# Covering the helical face and aromatic loops of a rhodanese-like domain

## The target surface and the starting contacts

The binder covers a mixed surface on the target: a helix with an exposed phenylalanine flanked by basic and polar residues, a loop beside it, and a patch rich in tyrosine and tryptophan. The target is a rhodanese-like domain-containing protein from *Marinigracilibium pacificum*, and the sequence shown may be one domain of it. Every pose and every effect on binding described here is inferred by computation, not observed in an experiment.

Target sequence: MGIFSSNAQSEVQSTSFNFLLKTMLEHSVEEINADEALRRPDALFLDTRTFDEFAVSHIPASNWVGYEEFELEKLEDVNKETTIIVYCSIGYRSEKITEKLVEAGFTNVYNLYGGIFEWVNRSYPIVDSYGNPTEQIHAYNRKWGVWLSRGEKIYQ

Starting binder, the first reference: SPFFMKALEEFAEQLEAENPNISTKDRKKAVKNFLKRMKKELEKLEKKYEGDPEAAEELEEQRETVQFLIEAMASPDPEIP

A model of the two together, with the target as the first chain:
């Protein structure tokens, strides 16, 4: 066995945010950290936030599927072995959607741990509705927005 | 960082150092208890700083965040982003 034996652990940079996620998520599905997700631009990124959140900004090339609006039929043409990275603001809504994908037979699906908040906290790129780089990020509300450490926070 | 965020970080470090293999169930219980203590402490600080409107508003926002988290952890169908 190699001397580089640490297994990747789900983590975000902030100790308090990491602790919140460990507590609030069920960890019922495979998780992927933002740095690994950044290195998988070929993955199918699914945004499970509301359309208003998506319209402010999203991870480049993301496909909006919603949470309440989500239906498996949106993925009927997607190969079951396709790498899929599912995200929302912090990972709670997207965990539930990832569970549905696993139940439907998708074999290579991951919940983005810390969601787009962690992506932005790491200064990774986001784009607006026109595909242009932006610093604007929908922060959900002021209470959840405390976990965003970067960006121009939008609350509407 | 706000008072609550610093307190949460200190609590997290201590809990994990003292309980490196804590179960999810025990973690949730410890966090719920911590949040309840923080709510009480923030209420005391809000009263102490009544005469300083900027400080009182900042503390009130933190208390509302703590209360929001308490409710999220207690809800069978929480609105968590």
């Amino acid at each position: 066995m190699g001397i580089f034996s640490s297994n990747a652990q789900s983590e975000v940079q902030s100790t308090s945010f990491n602790f919140l996620l460990k507590t609030m998520l069920e960890h019922s599905v495979e998780e992927i950290n933002a740095d690994e997700a950044l290195r998988r631009p070929d993955a199918l990124f699914l945004d499970t936030r509301t359309f208003d959140e998506f319209a402010v900004s999203h991870i480049p090339a993301s496909n909006w599927v919603g949470y309440e609006e989500f239906e498996l039929e949106k993925l009927e043409d997607v190969n079951k072995e396709t790498t899929i990275i599912v995200y929302c603001s912090i990972g709670y809504r997207s965990e539930k959607i990832t569970e549905k994908l696993v139940e439907a037979g998708f074999t290579n699906v991951y919940n983005l741990y810390g969601g787009i908040f962690e992506w932005v906290n790491r200064s990774y790129p986001i784009v607006d509705s026109y595909g242009n780089p932006t610093e604007q990020i929908h922060a959900y509300n002021r209470k959840w927005g405390v976990w965003l450490s970067r960006g121009e926070k939008i609350y509407q | 960082s706000p008072f609550f965020m610093k307190a949460l970080e200190e609590f997290a470090e201590q809990l994990e150092a003292e309980n490196p293999n804590i179960s999810t169930k025990d973690r949730k219980k410890a966090v719920k208890n911590f949040l309840k203590r923080m709510k009480k402490e923030l209420e005391k600080l809000e009263k102490k700083y009544e005469g300083d409107p900027e400080a009182a508003e900042e503390l009130e926002e933190q208390r509302e965040t703590v209360q929001f988290l308490i409710e999220a952890m207690a809800s069978p169908d929480p609105e968590i982003p």

The starting binder is an 81-residue minibinder of three helices and a C-terminal loop. On helix 1, M5, L8, F11, A12 and L15 line up along the target's F19 and W147, while E16 forms a salt bridge with the target's K22. On helix 2, R27, K28 and V31 sit over target T23, and K28 also pairs with target E26. On helix 3, F68, L69 and M73 run from target K143 and W144 to M24. The loop places I80 among target M24, Y92 and W144, and P81 beside target S89, Y140 and W144.

## Helix 1 and the C-terminal loop

The mutant E13A/E16D is predicted to be strongly harmful. Binder E13 has no steady target contact before or after, but D16 loses the salt bridge that E16 makes with target K22. Aspartate keeps the charge on a shorter side chain, which may no longer reach. L8 and F11 also lose contacts, so the shift is not purely local. The reference stays.

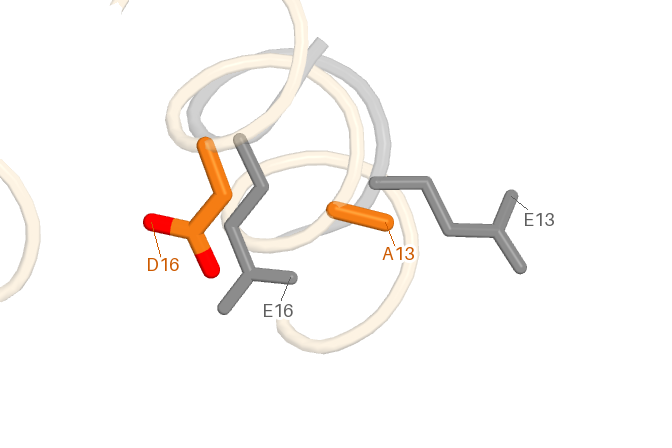
Close-up of E13A/E16D, with the old side chains in gray and the new ones in orange; no target residue is close enough to be drawn. Throughout, dashed lines are the polar contacts of just the one model drawn; the text counts only contacts that most of the models share.

M5W/P78F is predicted to be harmless, with no real change. On helix 1, W5 keeps M5's contact with target W147 but gives up V146. In the loop, P78 rests against target Y92, whereas F78 only grazes W144. The contacts don't explain why these losses cost nothing. The reference is unchanged.

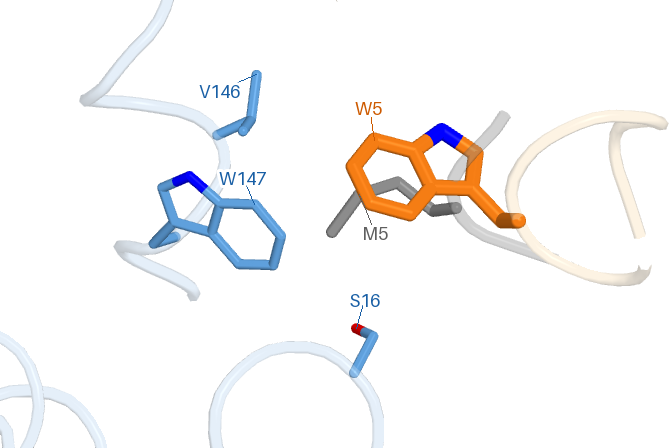
Close-up of M5W beside target residues S16, V146 and W147.

E9D/P81N, by contrast, is predicted to be harmful. On helix 1, D9 exchanges E9's loose contact with target S16 for hydrogen bonds to that residue's side chain and backbone. At the chain end, N81 keeps only target Y140, losing P81's backbone pairing with S89 and I90. A polar side chain may suit this partly aromatic pocket less well than proline, though the pair leaves the blame unassigned. Neither replacement is kept.

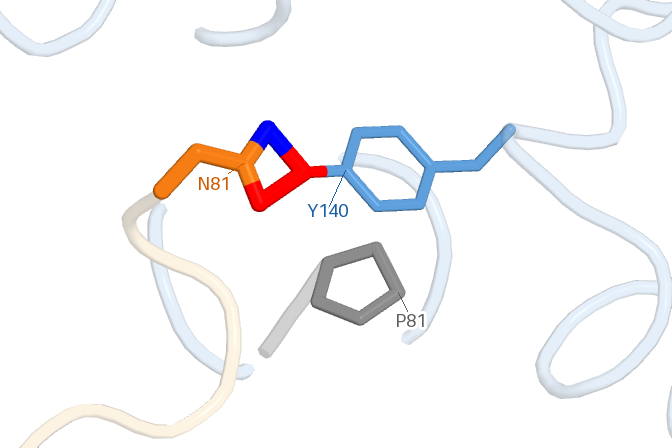
Close-up of P81N near target residue Y140, with the old binder laid onto the new pose.

With E16Y/P81W, the mutant is again predicted to be harmful. W81 gains broad contact with target L20, M24, I90, Y92 and W144, so lack of contact at the loop is not the problem. Y16 touches target F19 and K22 but cannot form E16's salt bridge. Losing that charge pairing is a plausible cost, not an isolated one. The reference holds.

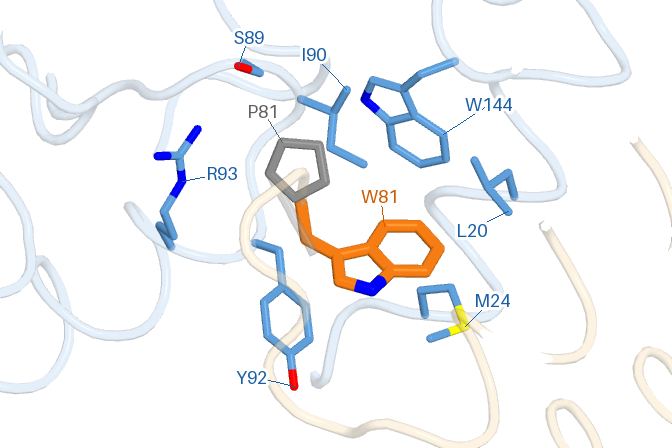
Close-up of P81W among target residues L20, M24, S89, I90, Y92, R93 and W144.

The next mutant, M5Q/I80T, is predicted to be harmful too. Q5 merely skims target S16 where M5 covers V146 and W147, and T80 keeps target Y92 and W144 but loses M24. Both replacements put polar side chains where nonpolar ones sat, which probably weakens the fit to these greasy neighbors. The reference remains as it was.

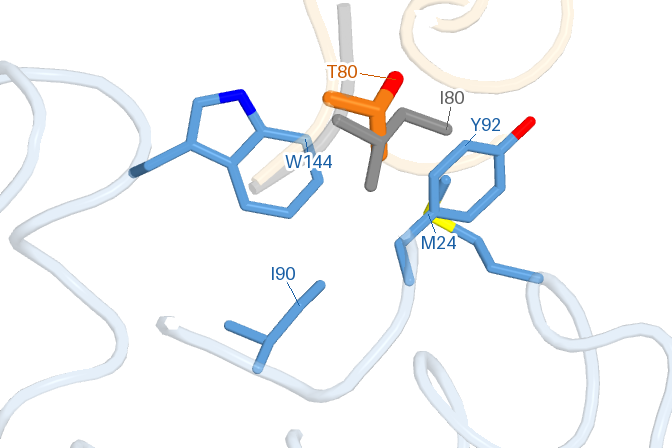
Close-up of I80T beside target residues M24, I90, Y92 and W144.

L8S/T65D is predicted to be strongly harmful. In the middle of helix 1, L8 fills the space between target S16, F19 and W147; S8 reaches only the edge of S16. On helix 3, D65 gains a salt bridge with target K143. That new charge pairing evidently does not rescue the mutant, and the loss of a nonpolar side chain at position 8 is the likelier cause. The reference stands.

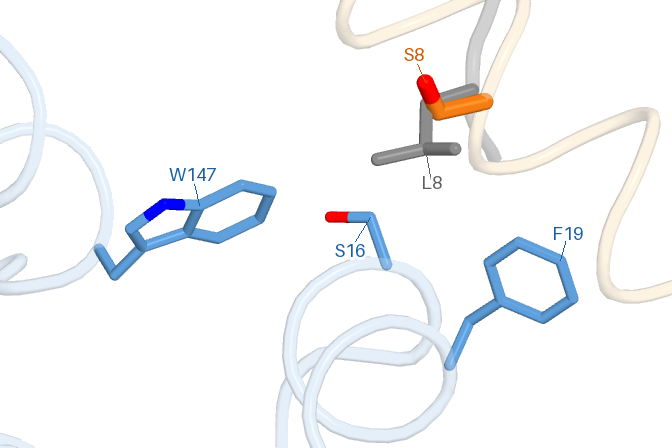
Close-up of L8S beside target residues S16, F19 and W147.

E16Y/A72L is predicted to be harmful. Y16 has only slight contact with target K22 in place of the salt bridge. On helix 3, L72 gains target M24 and W144, while neighboring L69 loses W144. As before, tyrosine's lack of a negative charge may matter here, but the two replacements are not separated. Neither is carried forward.

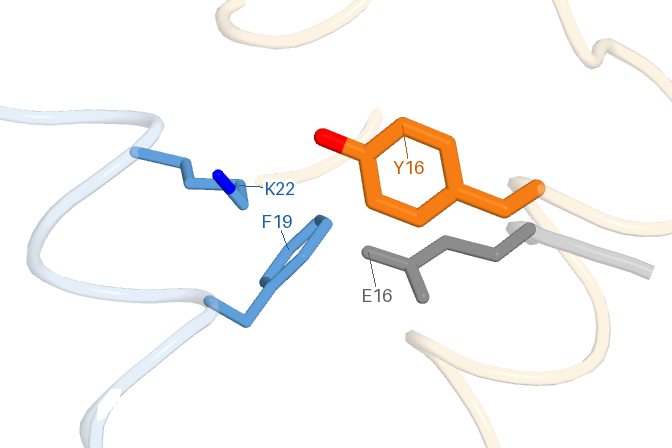
Close-up of E16Y beside target residues F19 and K22.

F68Y/P81K is also predicted to be harmful. Y68 keeps F68's contacts with target K143 and W144 and adds a hydrogen bond to W144. K81, however, has no steady target contact, and I80 loses Y92. A charged side chain is probably a poor match for P81's site, though F68Y could contribute. The reference is retained.

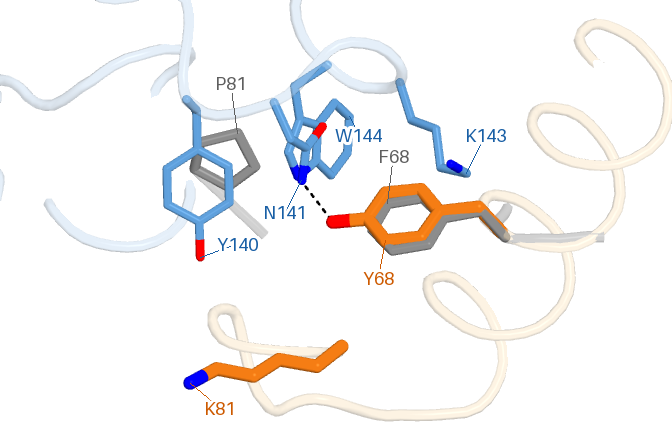
Close-up of F68Y/P81K near target residues Y140, N141, K143 and W144, with the old binder laid onto the new pose.

## Helix 2 against the target's F19 and T23

V31F/I80V is predicted to be strongly helpful and becomes the new reference. On helix 2, F31 keeps V31's contacts with target F19 and T23 and extends to L20. In the loop, V80 keeps I80's neighbors, M24, Y92 and W144, and adds I90. The larger aromatic side chain at 31 may cover the nonpolar surface better, but the gain belongs to the pair.

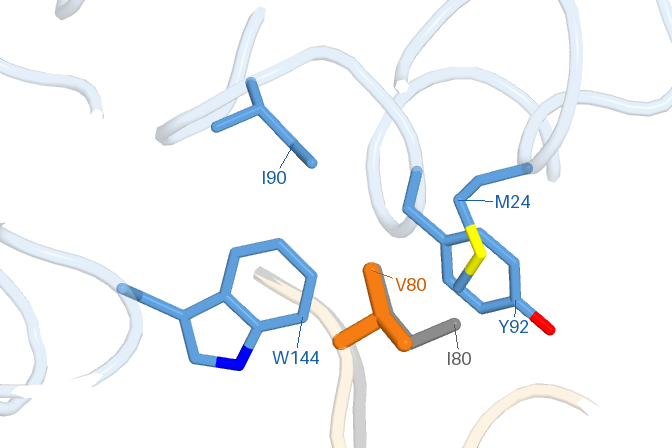
Close-up of I80V beside target residues M24, I90, Y92 and W144.

Built on that reference, E13N/T24L is predicted to be helpful, and both replacements are carried forward. N13 skims target T15 just as E13 does. At the start of helix 2, T24 has no steady contact, whereas L24 reaches target T23 and E26. The added nonpolar surface at 24 is a reasonable explanation, though E13N is not ruled out.

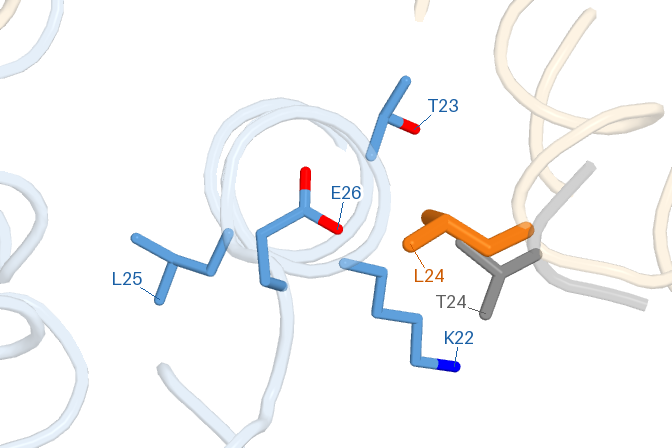
Close-up of T24L beside target residues K22, T23, L25 and E26.

L8E/R27K is predicted to be strongly harmful. E8 still touches target S16 and F19 but loses W147. K27 keeps target F19 and T23 and moves away from K22, whose like charge sits close to R27. Relieving that repulsion does not save the mutant; a charged side chain at position 8, among nonpolar neighbors, is the likelier burden. The reference is unchanged.

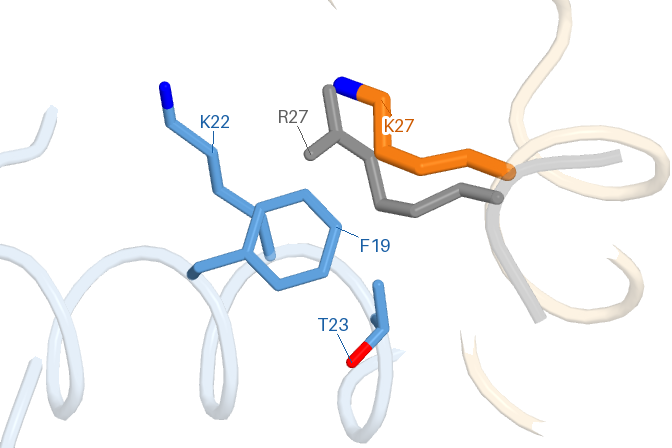
Close-up of R27K beside target residues F19, K22 and T23.

## The chain ends and the loop

E58S/D77N is predicted to be harmless, making no real difference. Position 58 on helix 3 and position 77 in the loop have no steady target contact before or after, which fits the flat result. Neither replacement is adopted.

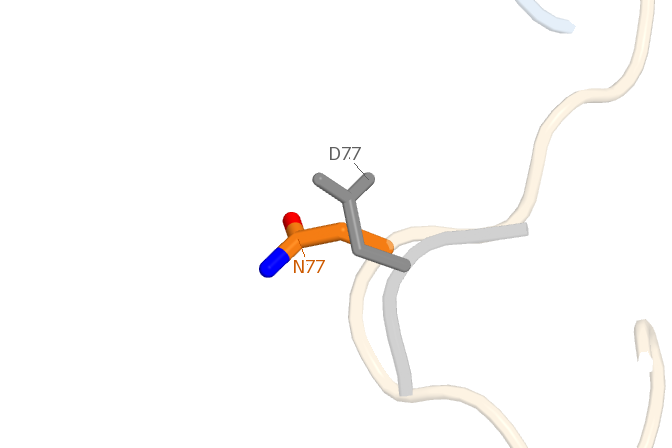
Close-up of D77N, with no target residue close enough to be drawn.

L8Y/P81N is predicted to be strongly harmful. Y8 keeps L8's contacts with target S16, F19 and W147, and its side chain adds hydrogen bonds to the backbone of S16 and L20. N81 keeps a hydrogen bond to target R93 but loses the pairing with S89 and the contacts with Y140 and W144. Tyrosine's extra bulk may disturb the helix, since M5, E9 and R27 each lose a contact. The reference stays in place.

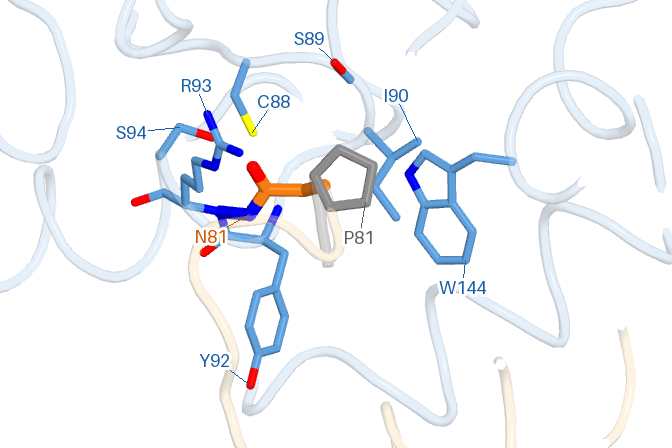
Close-up of P81N among target residues C88, S89, I90, Y92, R93, S94 and W144.

S1M/E79P is predicted to be harmless. At the N-terminus, M1 gains contact with target V146, while in the loop P79 loses the backbone hydrogen bond that E79 makes to W144 and only brushes Y140. A small gain and a small loss may offset each other. The reference does not change.

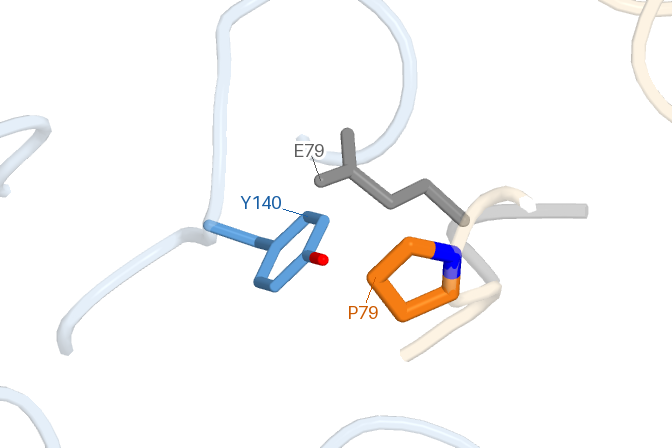
Close-up of E79P beside target residue Y140.

E79L/P81V is likewise predicted to be harmless. The backbone hydrogen bond at 79 shifts from target W144 to Y140. V81 loses every steady contact of P81, and V80 lets go of target M24, Y92 and W144. The contacts don't explain how so much loosening goes unpunished, and the result warns against treating P81's contacts as indispensable. The reference is kept.

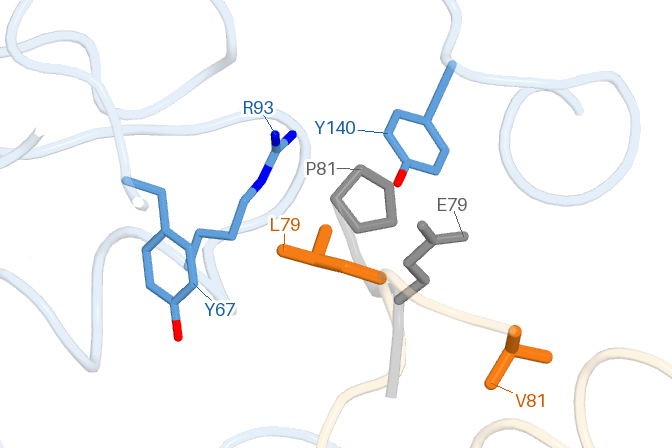
Close-up of E79L/P81V near target residues Y67, R93 and Y140, with the old binder laid onto the new pose.

## Helix 3 and the patch around W144

L15Y/L69K is predicted to be strongly harmful. On helix 1, Y15 still rests against target F19, but nearby L8 loses that residue. On helix 3, L69 lightly touches target L20, W144 and W147, while K69 settles on W147 alone. A charged side chain may be poorly suited to this mostly nonpolar spot, though L15Y shares the suspicion. Neither is kept.

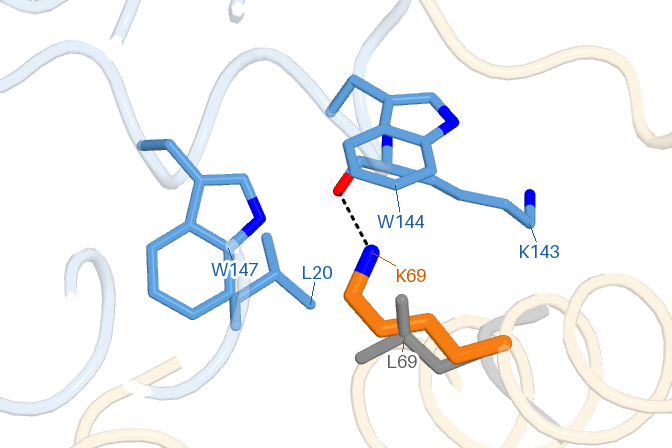
Close-up of L69K beside target residues L20, K143, W144 and W147.

F31V/L69A, which restores the original valine on helix 2, is predicted to be strongly harmful. The modelled pose is too uncertain to read new contacts at either position. Both replacements shrink nonpolar side chains, F31 over target F19, L20 and T23 and L69 near L20 and the tryptophans, so lost coverage is a fair inference. The reference survives intact.

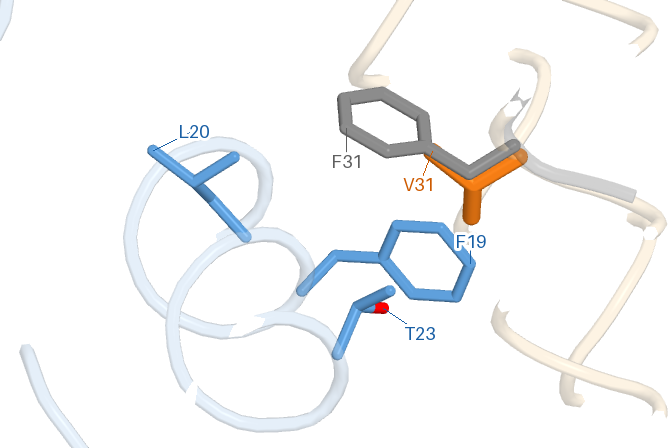
Close-up of F31V beside target residues F19, L20 and T23.

E61L/F68V is predicted to be helpful, and the mutant becomes the reference. E61 has no steady contact, whereas L61 lies against target R142, K143 and V146. V68 keeps F68's contacts with K143 and W144 despite its smaller size, and L69 gains firmer contact with L20 and W144. New nonpolar coverage from L61 may help, but the pair is not separated.

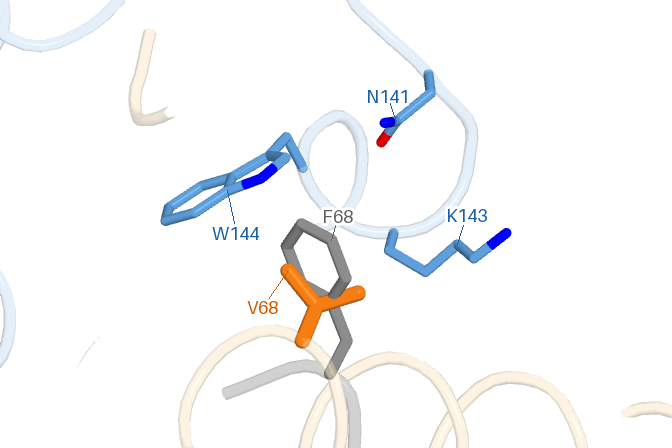
Close-up of F68V beside target residues N141, K143 and W144.

A12L/V80I is predicted to be harmful. L12 still meets target F19, and I80 keeps V80's neighbors, M24, I90, Y92 and W144. Elsewhere, E16 loses its salt bridge with target K22 and E9 loses T15. The bulkier L12 may crowd helix 1, though V80I cannot be cleared. The reference therefore stands.

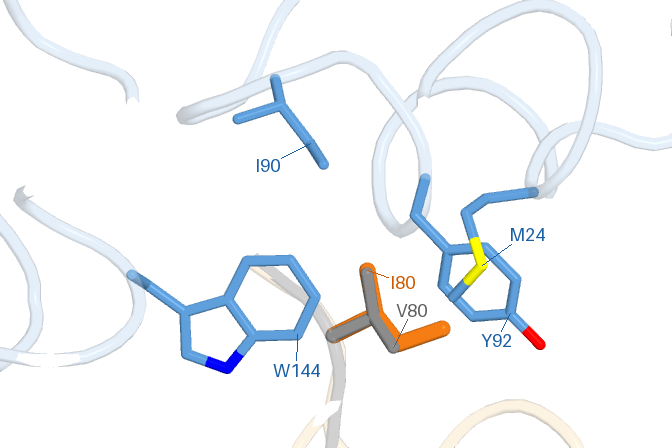
Close-up of V80I beside target residues M24, I90, Y92 and W144.

The overall best design carries E13N, T24L, V31F, E61L, F68V and I80V, and it is predicted to be a large improvement on the starting binder.

Final binder: SPFFMKALEEFANQLEAENPNISLKDRKKAFKNFLKRMKKELEKLEKKYEGDPEAAEELELQRETVQVLIEAMASPDPEVP

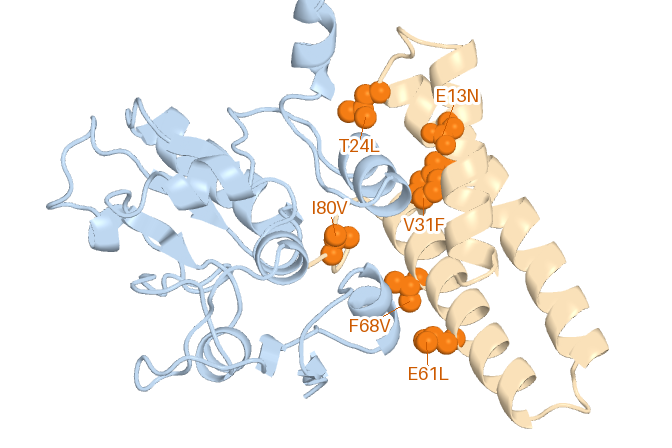
The whole final complex, with the target in pale blue, the binder in pale orange and the side chains that differ from the start as orange spheres.

## What this target wants from a binder

The predictions favor a nonpolar core on helix 1, set against the target's F19 and W147. Position 8 is its most consistent point: serine, glutamate and tyrosine all appear in strongly harmful mutants, so leucine's size and nonpolar character both seem to matter. Position 5 tolerates tryptophan, while glutamine appears in a harmful mutant.

Beside that core, the predictions favor glutamate at 16, facing target K22. Aspartate and tyrosine there both accompany harmful outcomes, always with a partner replacement.

On helix 2, phenylalanine at 31 has the best support: it arrives in a strongly helpful pair and leaves in a strongly harmful one. Leucine at 24 is promising, but its gain is shared with E13N.

On helix 3, leucine at 69 looks worth keeping, as lysine and alanine both occur in strongly harmful mutants. Leucine at 61 with valine at 68 is favored as a pair.

In the loop, position 80 favors valine among target M24, I90, Y92 and W144; threonine and isoleucine each fare worse in combination. Proline at 81 is the safe choice. Asparagine, lysine and tryptophan all come with harm, yet valine is harmless alongside E79L, so proline is not strictly required.

What to avoid, on these predictions, is polar or charged side chains in the nonpolar core, loss of the negative charge facing K22, and the assumption that an added hydrogen bond or wider contact will repay a disturbed fit. Positions 58 and 77, away from the target, appear free to vary.